# Nanobody substitutions against ribonuclease VapC

Target, ribonuclease VapC from a Chloroflexota bacterium: MQNTAGVIVDTSVWVDYLRGRNSGRATPLAELINQRQAILCGIVLAEILNGVRSPQERLHLNDLLNALPYRETSRHTWLRAGELAHSLRSQGFPTPLSDLILAALALEHRCALLTYDRHFHRIPRLPLYQPA

Starting nanobody, numbered sequentially along its chain: QVQLQESGGGLVQAGGSLRLSCAASRSLLSGFLLNWYRQPPGMQRELVATIFSDGGTIYADSVKGRFTISRDRARNTVYLQMNSLKPEDTGVYYCNAFRLGRRGARADHYWGQGTQVTVSS

All structures here were modeled, and every binding effect is a prediction drawn from them rather than a measurement.

## Trial 1: G31N and A105D

Under G31N and A105D, the predicted interface became neither stronger nor weaker. In the binder's CDR1, Asn31 packed against target Gly20, which glycine had only grazed. In CDR3, Asp105 lost alanine's faint contact with target Arg53 and formed no steady salt bridge. The starting design remained the running best.

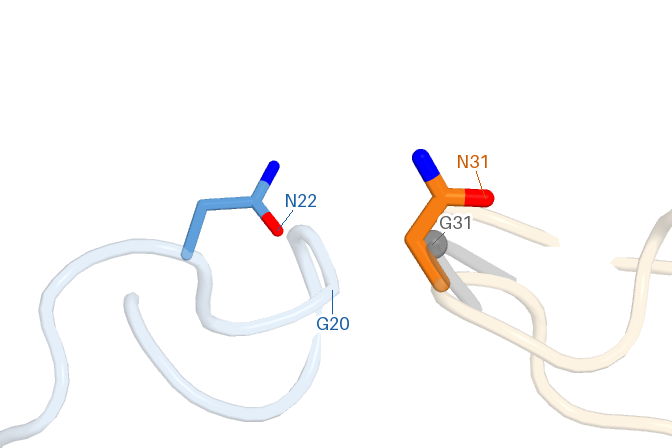
G31N near target Gly20 and Asn22, with the old side chain gray, the new one orange and target residues blue. Dashes in these pictures mark polar contacts in a single prediction; only those that persist from model to model count as bonds in the text.

## Trial 2: L100T and G101L

With L100T and G101L in CDR3, predicted binding worsened greatly. Binder Leu100 had packed against target Leu18 and Arg19 and shared a backbone hydrogen bond with Leu18, while Gly101 had bonded to Arg19. The variant could not be placed reliably. Lost hydrophobic surface at 100 or added bulk at 101 may have been responsible.

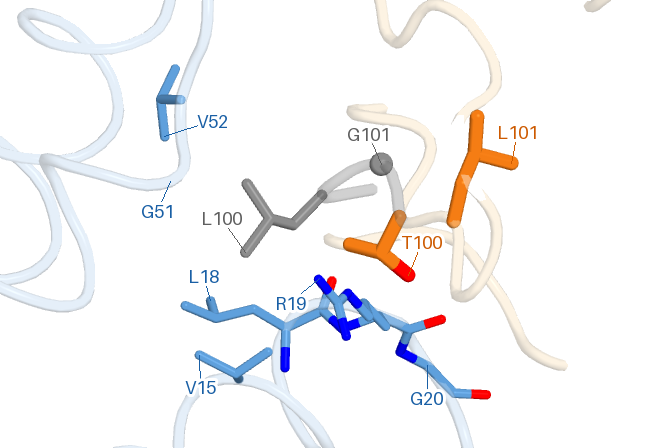
L100T and G101L laid onto the earlier pose, near target Leu18, Arg19 and Gly20.

## Trial 3: T50H and G104P

T50H with G104P did not appreciably move predicted binding. In CDR2, His50 packed against target Leu64 as threonine had. Pro104 lost the CDR3 backbone hydrogen bond to target Arg53. Gains elsewhere, including a bond from binder Tyr37 to target Asp63, may have offset the losses. Neither substitution was kept.

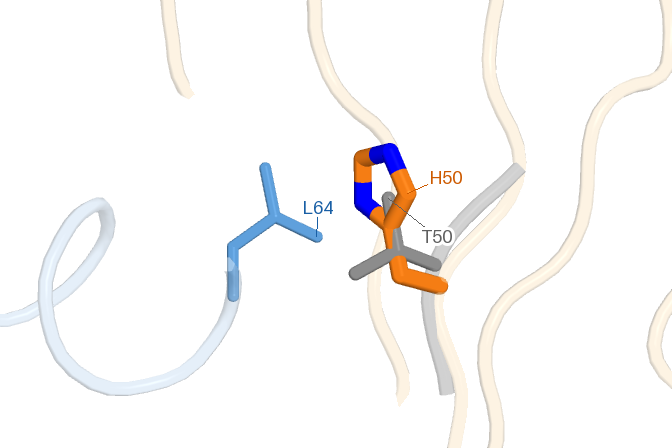
T50H beside target Leu64.

## Trial 4: I58F and G101Q

I58F with G101Q seemed to diminish predicted affinity sharply. Ile58 in CDR2 had rested on a hydrophobic patch of target Ile33, Leu64, Ala67 and Leu68, and the Gly101 backbone had bonded to target Arg19. No credible binding mode emerged, so crowding at either position remained only a possibility.

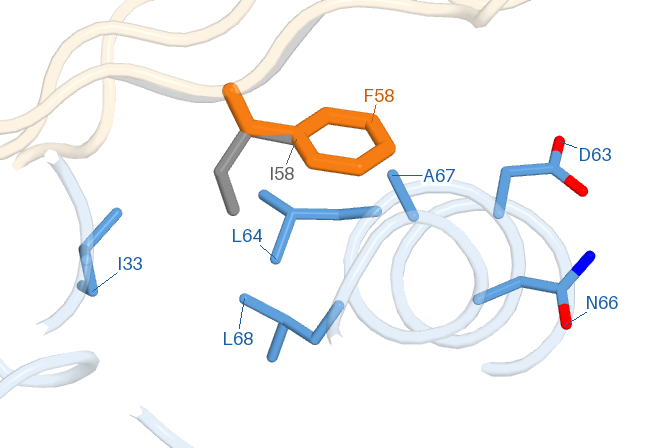
I58F laid onto the earlier pose, among target Ile33, Leu64, Ala67 and Leu68.

## Trial 5: F52Y, G104V and R106I

Under F52Y, G104V and R106I, the predicted interface became much weaker. Phe52 in CDR2 had packed against target Tyr17, Ile33 and Leu64, a largely nonpolar site where a tyrosine hydroxyl might lack a partner. In CDR3, Gly104 had bonded to target Arg53, and Arg106 had brushed it. The variant's placement was uncertain, and the three effects could not be separated.

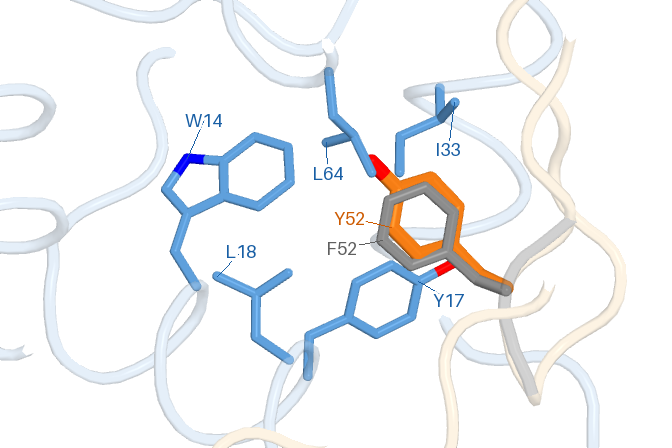
F52Y laid onto the earlier pose, near target Tyr17, Ile33 and Leu64.

## Trial 6: S53K, I58V and A107I

With S53K, I58V and A107I, predicted binding worsened. Binder Lys53 gained packing against target Tyr17, and Ile107 added target Val52 to alanine's contact with Glu57. However, the shorter Val58 retained only Ala67 from the hydrophobic patch, and binder Phe52 lost target Leu64. This thinner packing plausibly outweighed the gains.

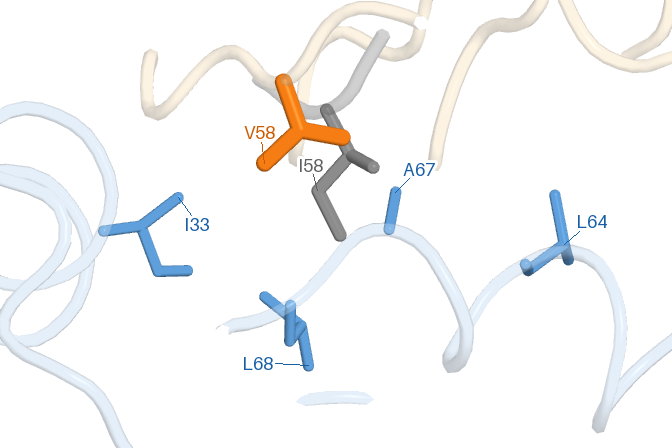
I58V with target Ile33, Leu64, Ala67 and Leu68.

## Trial 7: S30N and G56A

S30N with G56A improved predicted binding. In CDR2, Ala56 packed against target Ala30 and Ile33, where glycine had made only glancing contact. Position 30 in CDR1 made no steady contact before or after. The added methyl group at 56 was thus the likelier contributor, although binder Thr57 lost a hydrogen bond to target Asn34. The variant became the running best.

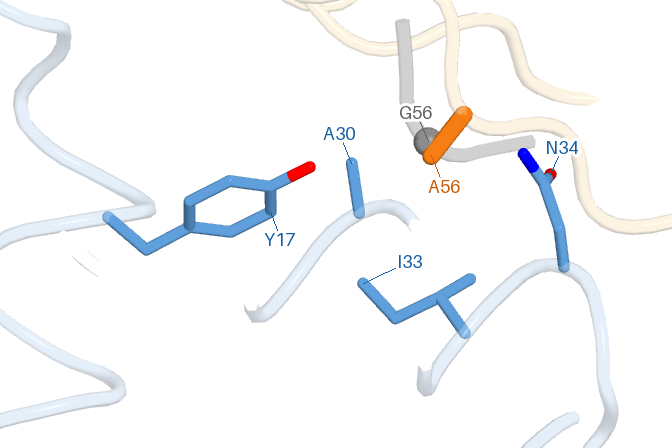
G56A near target Tyr17, Ala30, Ile33 and Asn34.

## Trial 8: G101S and R106G

G101S with R106G seemed to enhance predicted affinity. Binder Ser101 preserved the backbone hydrogen bond to target Arg19. Arg106 had only skimmed target Ser54 and Glu57, whereas Gly106 formed a backbone hydrogen bond with target Gly51. Binder Arg102 also gained bonds to the backbone of target Arg19 and Gly20. Glycine's flexibility may have let CDR3 settle more closely. Both substitutions joined the running best.

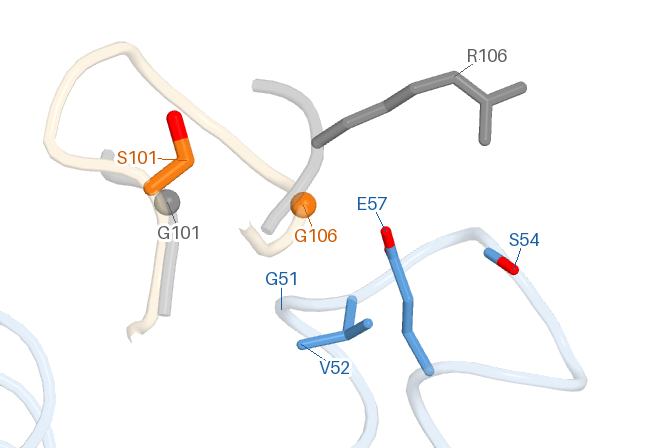
R106G and G101S, with target Gly51, Val52, Ser54 and Glu57.

## Trial 9: G31S and L33A

Under G31S and L33A in CDR1, the predicted interface became far weaker. Ala33 lost leucine's packing against target Leu64, and Ser31 lost glycine's faint contacts with target Arg19 and Gly20. The binder shifted, separating its Phe52 from target Ile33 and its Leu100 from Arg19. Leu33 may have helped seat this design.

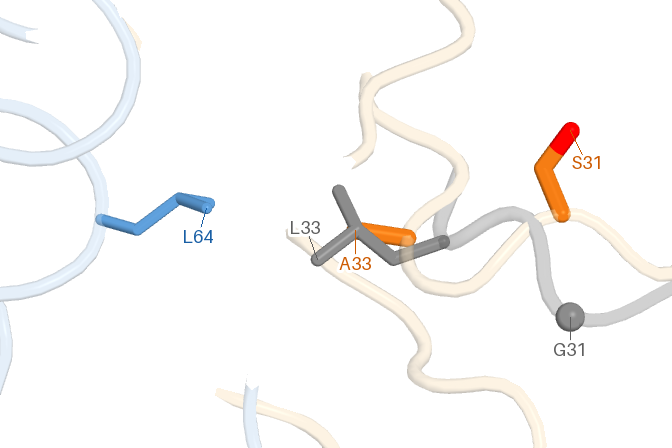
G31S and L33A near target Leu64, with the old binder laid onto the new pose.

## Trial 10: F52V, L100F and A107N

With F52V, L100F and A107N, predicted binding worsened severely. Binder Val52 kept target Tyr17 but no longer reached Ile33 or Leu64. Phe100 reached target Glu57 and Leu61 but lost Val15 and the backbone bond to Leu18. Asn107 lost alanine's packing and backbone bond with target Glu57. Any of these losses could have contributed.

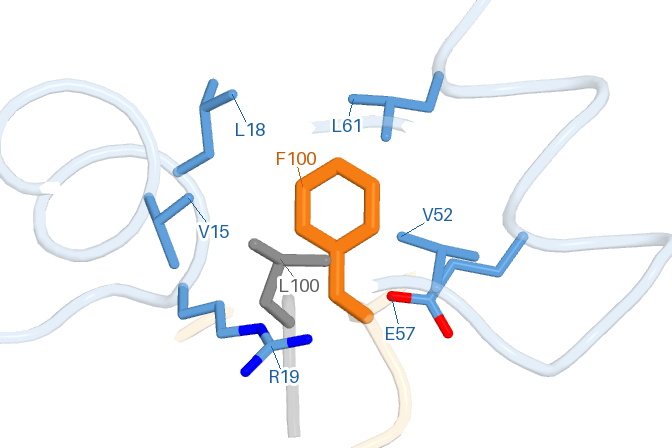
L100F among target Val15, Leu18, Arg19, Val52, Glu57 and Leu61.

## Trial 11: L28I, G31S and T57M

L28I, G31S and T57M together improved predicted binding. Their own contacts did not explain this: binder position 28 stayed clear of the target, Ser31 grazed target Arg19 and Gly20 as glycine had, and Met57 kept the backbone bond to target Asn34. Binder Asn30, however, now packed against target Ser23 and Gly24 and shared a backbone bond with Gly24, suggesting that CDR1 had repositioned. All three were carried forward.

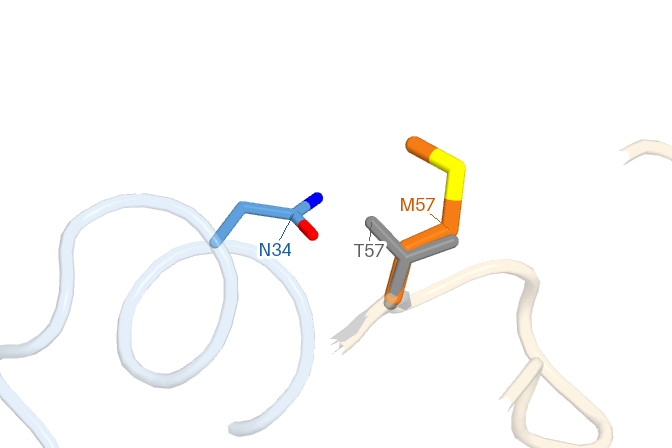
T57M beside target Asn34.

## Trial 12: L33A and A105P

L33A with A105P seemed to leave predicted affinity intact. Binder Leu33 by now only brushed target Leu18 and Leu64, so alanine gave up little. Its importance apparently depended on the surrounding design, given trial 9. Pro105 kept alanine's packing against target Arg53 but lost the backbone hydrogen bond. The running best was unchanged.

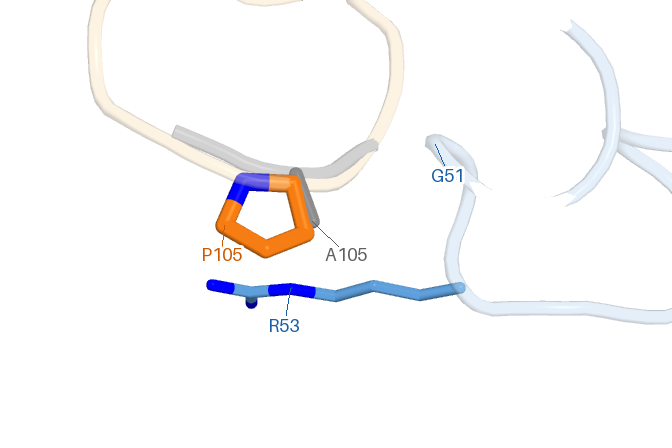
A105P near target Gly51 and Arg53.

## Trial 13: L100A and S101P

Under L100A and S101P, the predicted interface became much weaker. Binder Ala100 lost all of leucine's contacts with target Val15, Leu18 and Arg19. Pro101 lost the bond to Arg19 and merely grazed target Thr27 in a different binding mode. A truncated side chain beside a conformationally restricted proline probably undid this CDR3 anchor.

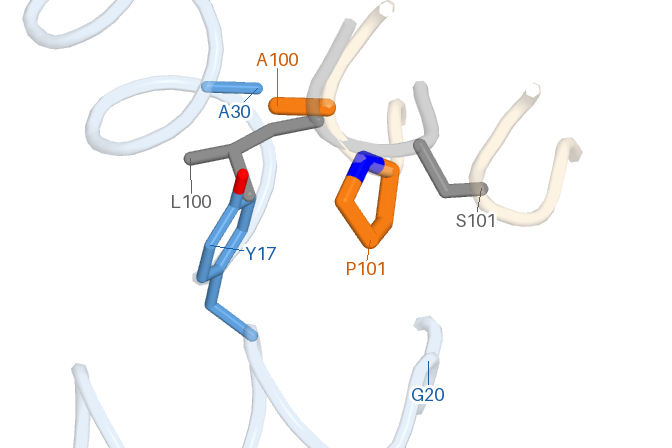
L100A and S101P with target Tyr17, Gly20 and Ala30, the old binder laid onto the new pose.

## Trial 14: L34M and A105P

With L34M and A105P, predicted binding held steady. Binder position 34 in CDR1 made no lasting target contact with either side chain. Pro105 again packed against target Arg53 without the backbone bond, suggesting that this bond was dispensable. Neither substitution was retained.

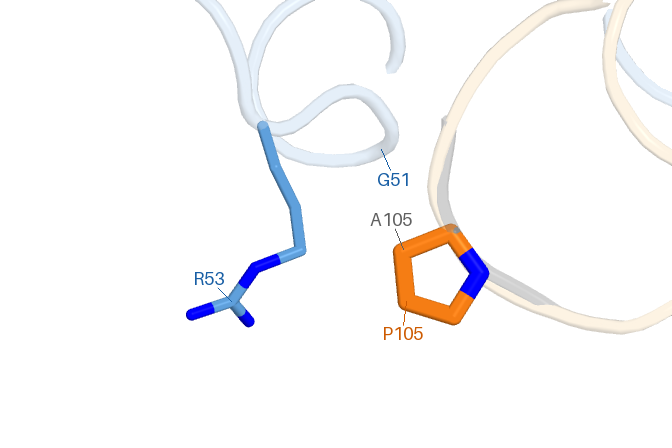
A105P with target Gly51 and Arg53.

## Trial 15: D54N and A56G

D54N with A56G in CDR2 impaired predicted binding. Binder Asp54 had hydrogen-bonded to target Tyr17 and Thr27, whose hydroxyls suit a carboxylate, but neutral Asn54 only packed against them. Gly56 gained a backbone bond to Tyr17 while losing target Ala30 and Ile33. Binder Asn30 also lost its hold on target Gly24. Either substitution could have contributed.

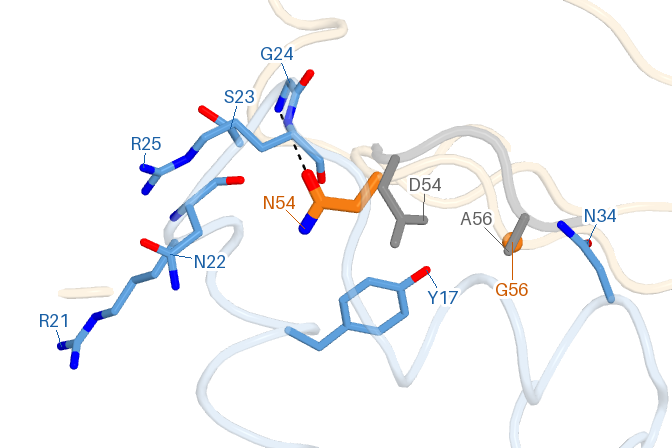
D54N and A56G with target Tyr17, Arg21 through Arg25, and Asn34.

## Final design

The best design came from trial 11 and carried L28I, S30N, G31S, G56A, T57M, G101S and R106G. Its interface was modeled with confidence, and its predicted binding was far better than the starting design's.

Final sequence: QVQLQESGGGLVQAGGSLRLSCAASRSILNSFLLNWYRQPPGMQRELVATIFSDGAMIYADSVKGRFTISRDRARNTVYLQMNSLKPEDTGVYYCNAFRLSRRGAGADHYWGQGTQVTVSS

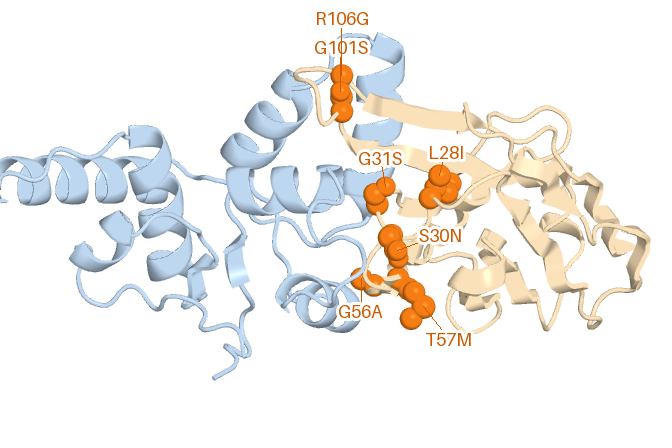
The final complex, with the target pale blue, the binder pale orange and substituted side chains as orange spheres.

## What the predictions favored

Substitutions were always combined, so individual preferences remain inferences. In CDR2, the predictions favored nonpolar side chains on the target's helical surface: Phe52 against Tyr17, Ile33 and Leu64, Ala56 against Ala30 and Ile33, and Ile58 against Ala67. Binder Asp54 supplied hydrogen bonds to target Tyr17 and Thr27.

In CDR3, they favored Leu100 against target Val15, Leu18 and Arg19, followed by a small residue at 101. Binder Gly106 and Ala107 made backbone bonds to target Gly51 and Glu57, respectively. In CDR1, Asn30 added contact with the target's Ser23–Gly24 loop.

The predictions argued against replacing binder Phe52, Ile58, Leu100 or Ala107, against a bulky residue or proline at 101, and against losing Asp54 and Ala56 together. Binder positions 34, 50 and 105 tolerated the substitutions tried.